Mutating an antibody Fv against a Georgenia DUF4352 domain

The target, a DUF4352 domain-containing protein from Georgenia, possibly a single domain of it: MDETADFGTGLTVSLTEIVPVQGVARAPGEIAGPALAVTVEATNSSAGALSLDGVTVFVSYGQDRTPATDFEQGSAPLRGDLAAGSSATGTYVFAVPEDRRDDVRVEISYTGAAPTVAFGGSVD

The starting antibody Fv: VH: QVQLQQSGPELVRPGASVKMSCKASGYPYYMPVIHWVKQRPGQALEWIGMINLYSGSSTLNQKFRGKATLNVDKSSNTAYMQLSSLTSEDSAVYYCARLLPFDSYWGQGTTLTVSS VL: DIQMTQSPASLSASVGETVTITCRASENINKQLTWYQQKQGKSPQLLVYNADELGEGVPSRFSGSGSGTQFSLKINSLQPEDFGGYFCQHNYSKNPTFGGGTKLEVK

The two are predicted to dock like this:
Amino acid sequence: MDETADFGTGLTVSLTEIVPVQGVARAPGEIAGPALAVTVEATNSSAGALSLDGVTVFVSYGQDRTPATDFEQGSAPLRGDLAAGSSATGTYVFAVPEDRRDDVRVEISYTGAAPTVAFGGSVD
Amino acid sequence: QVQLQQSGPELVRPGASVKMSCKASGYPYYMPVIHWVKQRPGQALEWIGMINLYSGSSTLNQKFRGKATLNVDKSSNTAYMQLSSLTSEDSAVYYCARLLPFDSYWGQGTTLTVSS
Amino acid sequence: DIQMTQSPASLSASVGETVTITCRASENINKQLTWYQQKQGKSPQLLVYNADELGEGVPSRFSGSGSGTQFSLKINSLQPEDFGGYFCQHNYSKNPTFGGGTKLEVK
Repeated sequence: MDETADFGTGLTVSLTEIVPVQGVARAPGEIAGPALAVTVEATNSSAGALSLDGVTVFVSYGQDRTPATDFEQGSAPLRGDLAAGSSATGTYVFAVPEDRRDDVRVEISYTGAAPTVAFGGSVD
Repeated sequence: QVQLQQSGPELVRPGASVKMSCKASGYPYYMPVIHWVKQRPGQALEWIGMINLYSGSSTLNQKFRGKATLNVDKSSNTAYMQLSSLTSEDSAVYYCARLLPFDSYWGQGTTLTVSS
Repeated sequence: DIQMTQSPASLSASVGETVTITCRASENINKQLTWYQQKQGKSPQLLVYNADELGEGVPSRFSGSGSGTQFSLKINSLQPEDFGGYFCQHNYSKNPTFGGGTKLEVK
């Protein structure tokens, strides 16, 4: 199930794609391995520009809600100002073991608002 | 290994319609998006639209509204594009593609020739 | 739509030379720009993504740079296999657009 995060300011963020990829360790503390690329679309239907800097995308997996760490390489997160009436895409890469993809959750939040569950289920 | 396998070349008359396919295989995807792209001989690539294989939701370039129709068959993981009211301007290679920032896969292309 | 303006449209060079191809976006696209190589009769092949990250298996003589609206692809020490078509594409919005292309020909 996928849902659109509506933050009430004219900004909405929706999940468009989840795909398996190979995560490449580039930053300190990253470990190469199986990952998921999560693509979202932000849309600004307000009359003025909105900052995307406050958007957070978070992935967890398993019954214990293990938080997935992210990868810098391959990511192109939402950021900067989004003009009125415009949309932008963001891509986020999260470490998710191949055998732990039967219970994946994607959550989206904006500037401290309660997160929206944009996806919950199997990615398999 | 991702593969996008496109249907074979088409030779059609002006005014007809044609339907071409793009089958995705090689891995399970969740919410996969397939893009369609046109390339006339010696010319730049032109984006036609995209479709989500899971939901069937699609977006078309305004230039192709009324020309192209995008559909999916979820059971076979296959995207379809129909082009209608064909003219010689529709003669081109048509690609389907997966377009991620770091990971793109292109089908081999379907050549459409519209000839009287 | 965000328009991508690519230059030059054609370019002649010799093996061993260094060339630069540019793309300009009509609006800010951050670093969400992809460079492709396309040999005649073939599907596009990824060279550079996110403006400056090399694709898998792409030789280090290729490099990309830029952000915002101005982007470049540089090919150092051209090899015979580098001649062909090149174009950029943005993925800043779900309606991607492509540059007009550059034909790189042997002098």

Binder residues are marked HC (heavy chain) or LC (light chain) and numbered sequentially along each chain; unmarked residues belong to the target. All structures and binding effects here were computed, not measured.

The site spanned several strands and neighboring loops. HC CDR-H3 covered a nonpolar patch formed by V19, V21, A37 and V93, while CDR-H1 met E17. The LC hydrogen-bonded to T89 and the loop from Q73 to R79, and formed salt bridges with R26 and E41. Each candidate was made from, and compared with, the best design so far.

Candidate 1. The mutations were HC M31F + LC Y92F. HC M31 had rested against D2, while LC Y92 lay on A88 and hydrogen-bonded to T89 through its backbone. The predicted outcome for binding was a decline. LC F92 kept those contacts and HC F31 reached M1, I18 and F119, but HC F102 lost V93. The new ring may have shifted the HC, though neither mutation was tested alone.

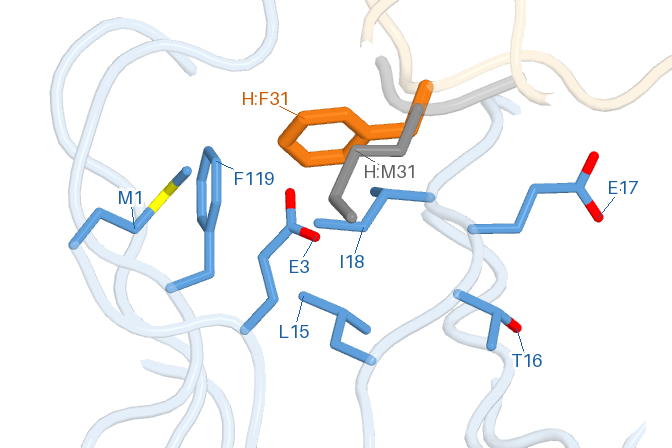
HC M31F near M1, I18 and F119, with the old side chain gray, the new one orange and target residues blue. Dashes in these pictures mark polar contacts in a single prediction; the text follows the consensus of the predictions, so the two can differ.

Candidate 2. HC D103Y + LC N30R + LC Y49H replaced, respectively, a residue grazing V21 and the hydrogen-bond partners of the R79 backbone and of Q73. With these in place, the binder was predicted to bind far worse. No reliable complex emerged. An arginine beside R79 could have been repelled, but the causes could not be separated.

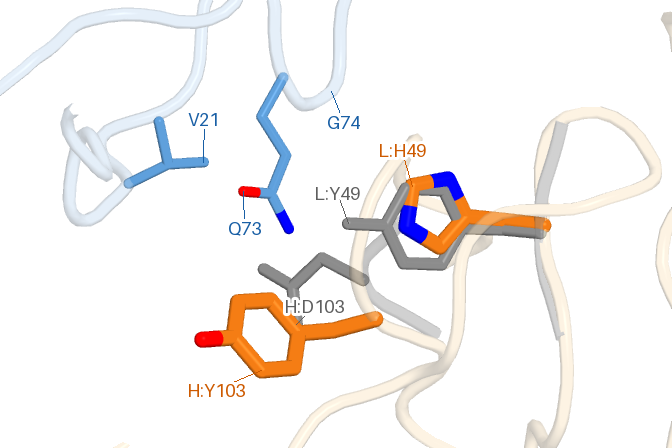
HC D103Y and LC Y49H near V21, Q73 and G74, overlaid on the earlier design's pose.

Candidate 3. HC P28Y + LC Y92I altered a proline that brushed P20 and D124, and the tyrosine on A88. Calculations indicated that the pair strongly disfavored complex formation. The binder's placement became uncertain. Removing proline may have loosened CDR-H1, or branched isoleucine may have strained the backbone facing T89.

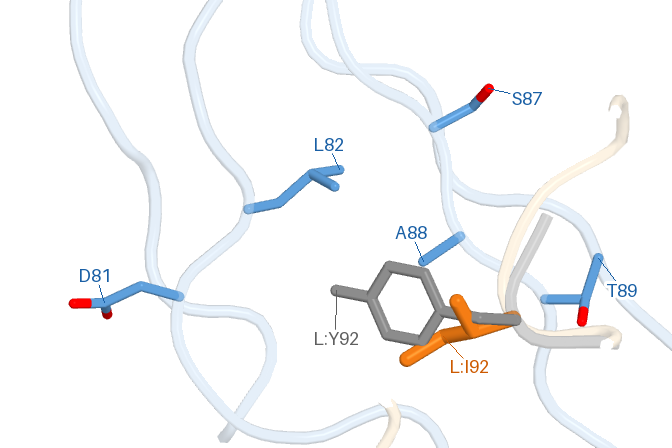
LC Y92I beside D81, A88 and T89.

Candidate 4. HC P28D + HC Y30I + LC Y92N changed the same two positions, plus the tyrosine lying against V123. The computed binding outcome was a large loss. There was no dependable pose to inspect, although giving up both aromatic rings plausibly cost contact surface.

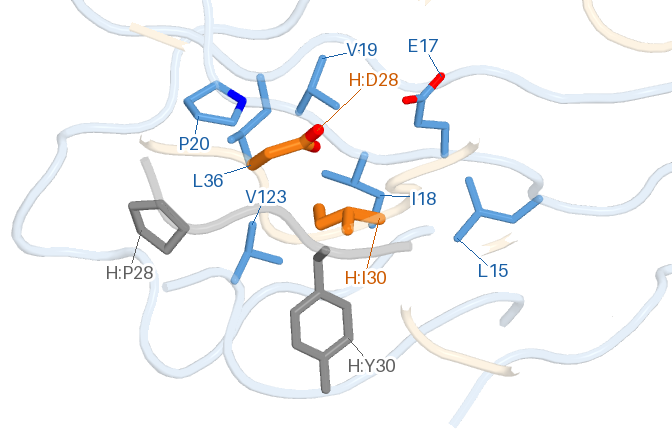
HC Y30I and HC P28D near V19, P20 and V123, overlaid on the earlier design's pose.

Candidate 5. LC N30I replaced the asparagine that lay against R79 and hydrogen-bonded to its backbone. The prediction was a probable impairment of binding. Isoleucine still touched R79, but its side chain cannot form hydrogen bonds. This single mutation suggested that the polar link mattered beyond simple contact.

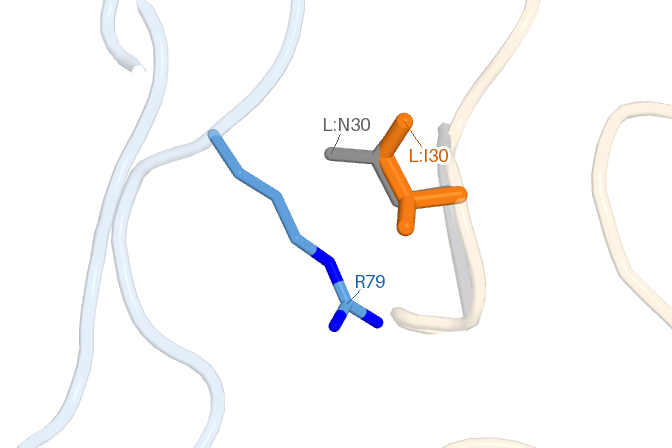
LC N30I beside R79.

Candidate 6. HC L100I changed the CDR-H3 leucine resting on V19. Versus the best design so far, this variant was predicted to be the stronger binder, and it was carried forward. Isoleucine kept V19 and added E17, although HC P101 drew back from T91. Branching closer to the backbone apparently suited this strand surface while keeping the position nonpolar.

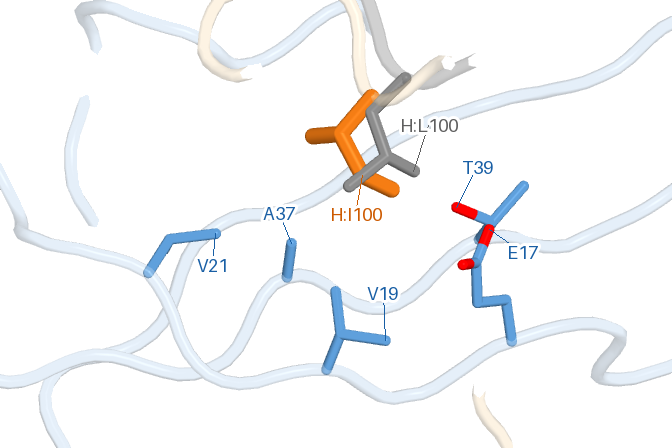
HC L100I among E17, V19 and A37.

Candidate 7. The next change was HC D103L + LC Y92E, at residues that sat against V21 and A88, respectively. The predicted outcome was a steep decline in binding. The complex could not be modelled with confidence. Glutamate near acidic D81 was one possible cause, and crowding by leucine another.

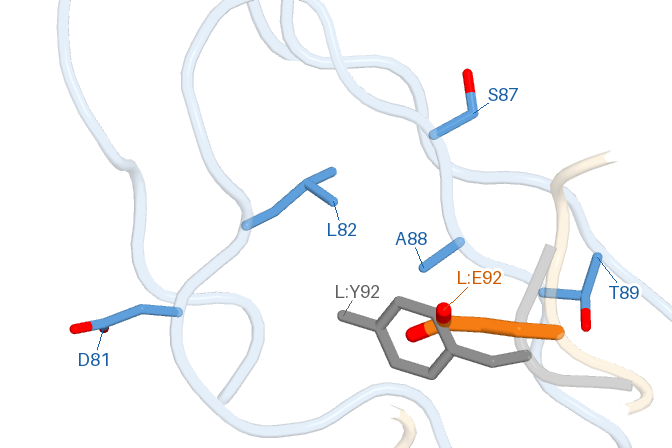
LC Y92E near D81, A88 and T89, overlaid on the earlier design's pose.

Candidate 8. LC K31R + LC N50Q replaced a lysine skimming R79 and an asparagine hydrogen-bonded to the S75 backbone. So mutated, the binder was expected to bind worse. LC Q50 bonded to the backbone of both G74 and S75, but LC R31 made no lasting contact. HC M31 left D2, and LC K94 lost its salt bridge to E41. The local gain may have displaced the binder elsewhere.

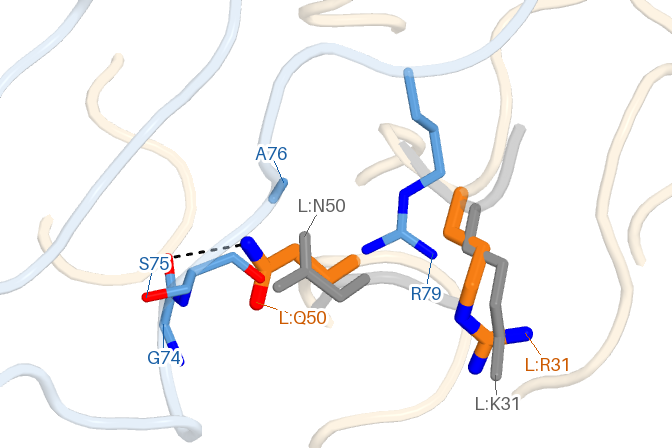
LC N50Q and LC K31R near G74, S75 and R79.

Candidate 9. The mutations were HC Y29N + HC R98L + LC Y49T. HC Y29 had grazed D124, HC R98 had lain on V19 and bonded to the P20 backbone, and LC Y49 had bonded to Q73. In the calculations, the set heavily disfavored complex formation. No trustworthy pose remained. Leucine could not supply arginine's hydrogen bond, and threonine was probably too short to reach Q73.

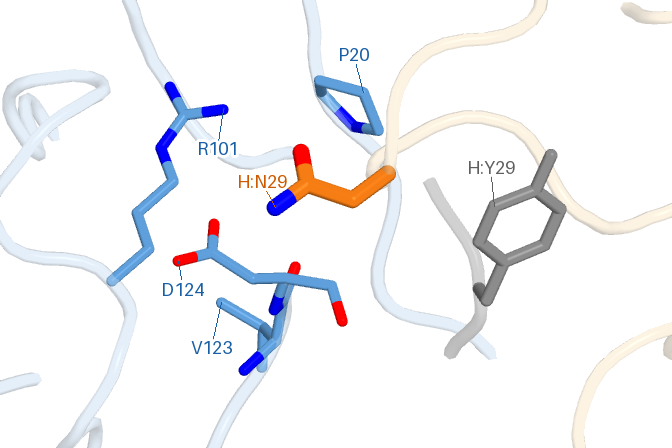
HC Y29N near P20, V123 and D124, overlaid on the earlier design's pose.

Candidate 10. HC P101L + HC F102Y + LC K94E altered a proline just reaching T91, the phenylalanine covering V21, G74 and V93, and the lysine paired with E41. Against the best design so far, predicted binding suffered a large loss. The pose was unresolved. A hydroxyl in the nonpolar patch and an acid facing E41 were both plausible liabilities.

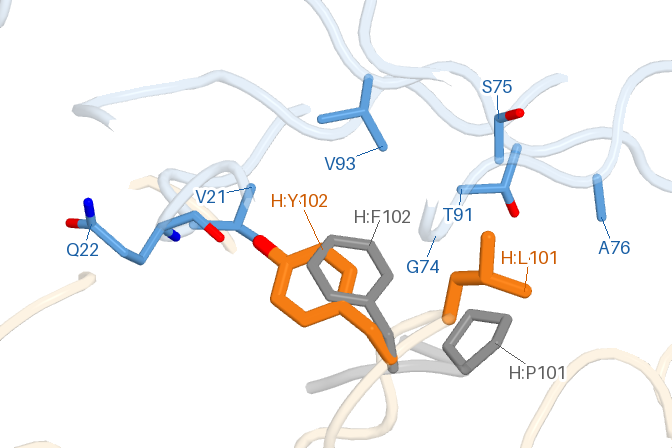
HC F102Y and HC P101L near V21, G74, T91 and V93, overlaid on the earlier design's pose.

Candidate 11. HC V33N + LC S93T changed a valine that contacted E17 and bonded to it through the backbone, and a serine lightly touching S87 and T89. The model indicated a probable improvement in binding, and both were kept. Each new residue repeated the old contacts, while HC M31 left D2. An amide may suit the charged E17 better than valine, but the contacts did not explain the gain.

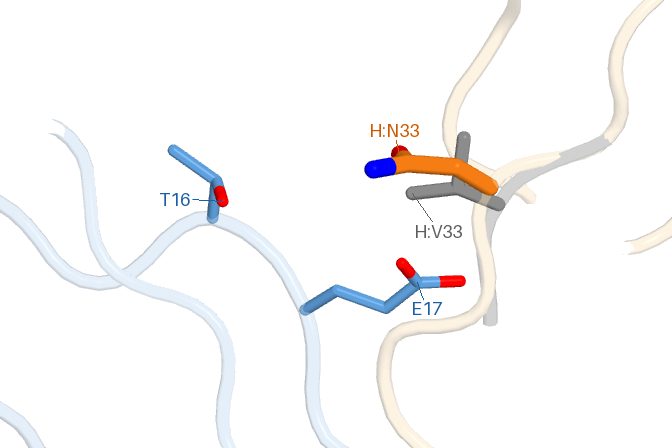
HC V33N beside T16 and E17.

Candidate 12. In HC P32M + HC S104P + LC K31E, the original proline had skimmed E17, I18 and V19, the serine had no steady contact, and the lysine had grazed R79. This variant was computed to be the stronger binder, and all three mutations were retained. HC M32 settled on V19, LC E31 formed a salt bridge with R79, and HC F102 gained A37. HC P104 stayed clear of the target. Charge pairing and fuller nonpolar coverage were likely contributors, though neither was isolated.

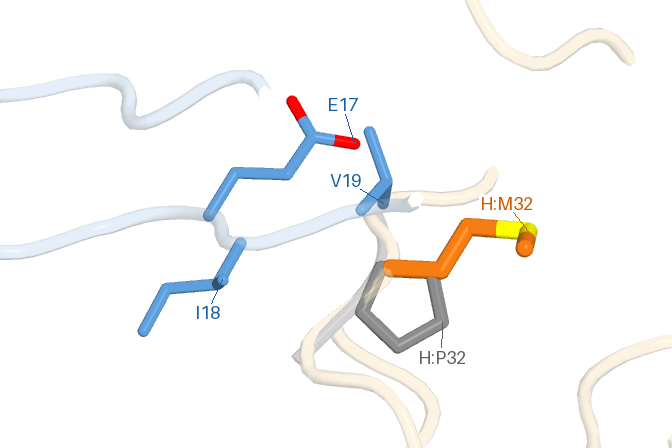
HC P32M beside E17, I18 and V19.

Candidate 13. The mutations were HC N33R + LC Y92R. HC N33 by now bonded to E17 through side chain and backbone, while LC Y92 still met A88 and T89. Predicted binding declined. LC R92 preserved those contacts. HC R33 touched T16 and E17 and kept the backbone bond, but lost the side-chain bond and formed no salt bridge. HC M31 gained T16, whereas HC I100 lost A37 and LC Q32 lost A76. The long arginines may have unsettled the fit.

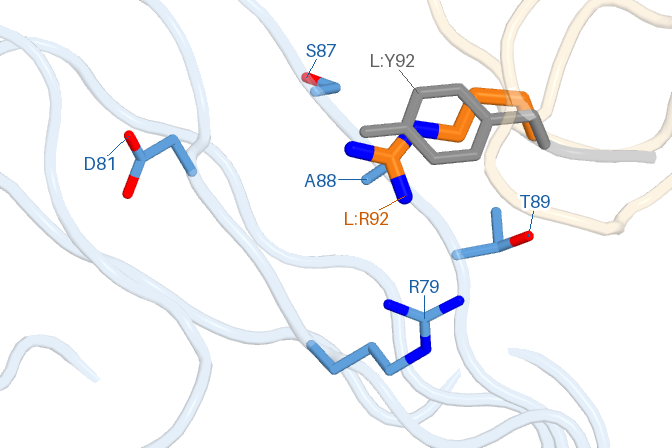
LC Y92R near D81, A88 and T89.

Candidate 14. HC N33F + HC R98Y + HC P101Y put aromatic rings in place of the residues bonded to E17 and P20 and the proline brushing T91. With them, the binder was expected to bind much worse. No credible pose was found. Crowding and lost hydrogen bonds were both possible explanations.

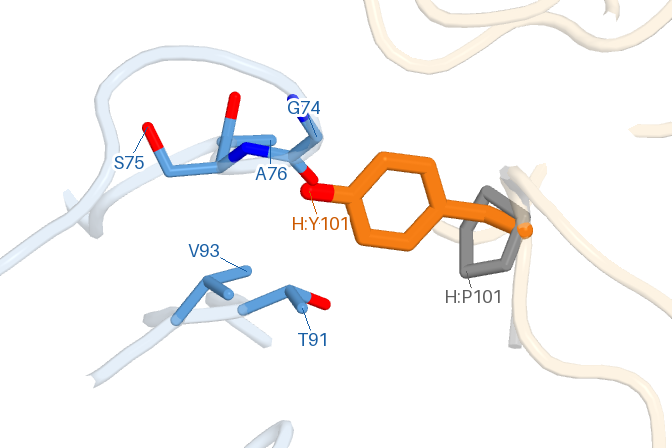
HC P101Y near G74, T91 and V93, overlaid on the earlier design's pose.

Candidate 15. HC D103G + LC Y92H changed the aspartate against V21 and the tyrosine on A88. Calculations indicated that the pair was about neutral toward complex formation, and it was not adopted. LC H92 retained the A88 and T89 contacts, while HC G103 had no stable partner. LC Y49 moved closer against Q73, and HC F102 lost A37. Histidine's flat ring may have substituted adequately for tyrosine's, and the aspartate appeared dispensable in this pairing.

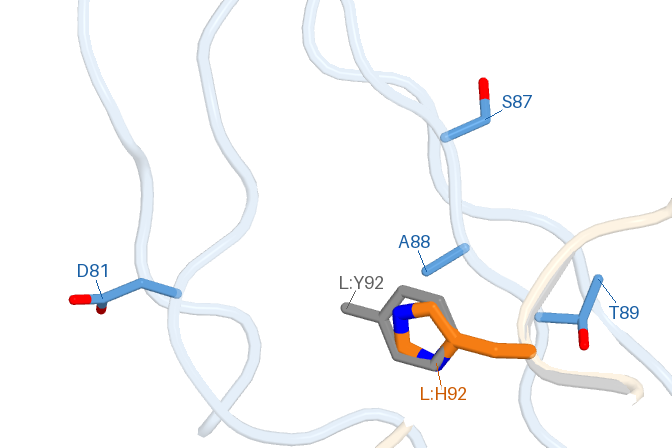
LC Y92H beside A88 and T89.

Candidate 16. LC G55Q altered a CDR-L2 glycine with no persistent target contact. The predicted binding outcome was a wash, and glycine stayed. Glutamine did not engage the target either, which probably explained the indifference.

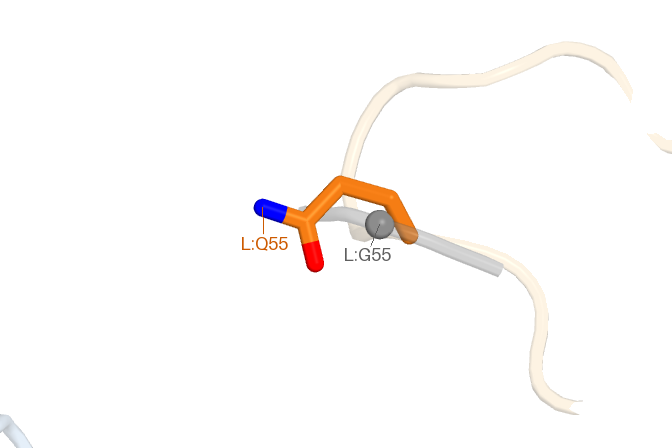
LC G55Q, with no target residue close enough to draw.

Candidate 17. LC N30T + LC Y92D replaced the asparagine bonded to R79 and the tyrosine meeting A88 and T89. The prediction was a severe impairment of binding. LC T30 lost R79, and LC D92 only grazed T89, without the backbone bonds. HC I100 also lost A37, LC Q32 lost A76, and LC N50 lost its bond to S75. Repulsion from D81, together with the missing R79 link, may have loosened the interface broadly.

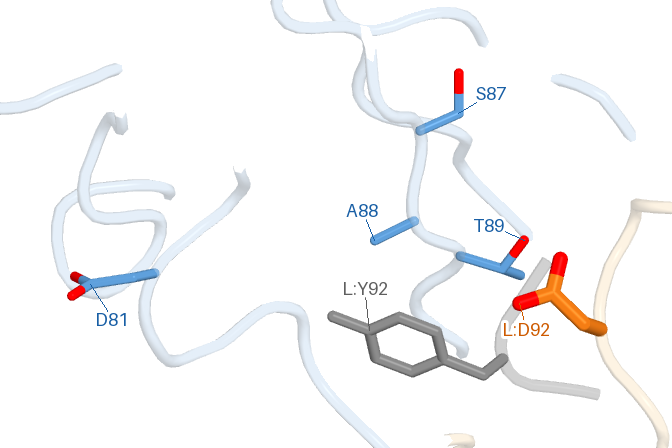
LC Y92D near D81, A88 and T89.

The best design overall was candidate 12, carrying HC P32M + V33N + L100I + S104P and LC K31E + S93T. It was predicted to bind far better than the starting Fv, with a confidently modelled interface.

Its sequence: VH: QVQLQQSGPELVRPGASVKMSCKASGYPYYMMNIHWVKQRPGQALEWIGMINLYSGSSTLNQKFRGKATLNVDKSSNTAYMQLSSLTSEDSAVYYCARLIPFDPYWGQGTTLTVSS VL: DIQMTQSPASLSASVGETVTITCRASENINEQLTWYQQKQGKSPQLLVYNADELGEGVPSRFSGSGSGTQFSLKINSLQPEDFGGYFCQHNYTKNPTFGGGTKLEVK

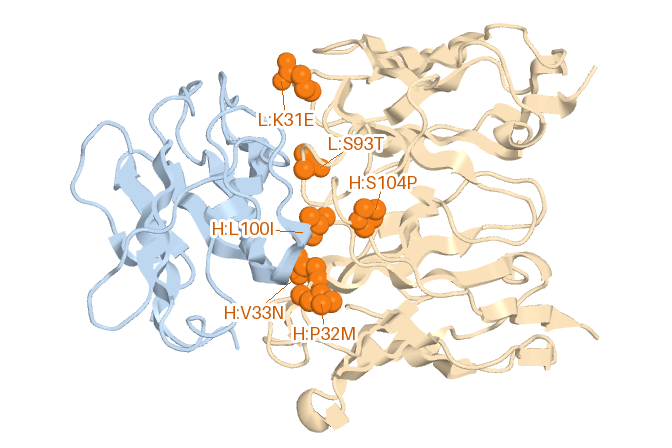
The whole final complex, with the target pale blue, the binder pale orange and side chains that differ from the start as orange spheres.

Overall, the predictions favored nonpolar coverage of V19, V21, A37 and V93 by HC M32, I100 and F102, with isoleucine preferred over leucine at HC 100. Around that patch they favored well-placed polar groups: HC N33 at E17, HC R98 at the P20 backbone, LC N30 at the R79 backbone, LC Y49 at Q73 and LC N50 at the S75 backbone. LC Q32, N91 and Y92 held T89, with tyrosine or perhaps histidine suiting LC 92. Opposite charges completed the modelled interface, pairing LC E31 with R79, LC E56 with R26 and LC K94 with E41.

The predictions argued against losing the LC N30 hydrogen bond, placing acids at LC 92 or LC 94, and adding bulk at HC 33, 101 or 103. Only the first of these warnings was supported by a single mutation; the others were inferred from combinations.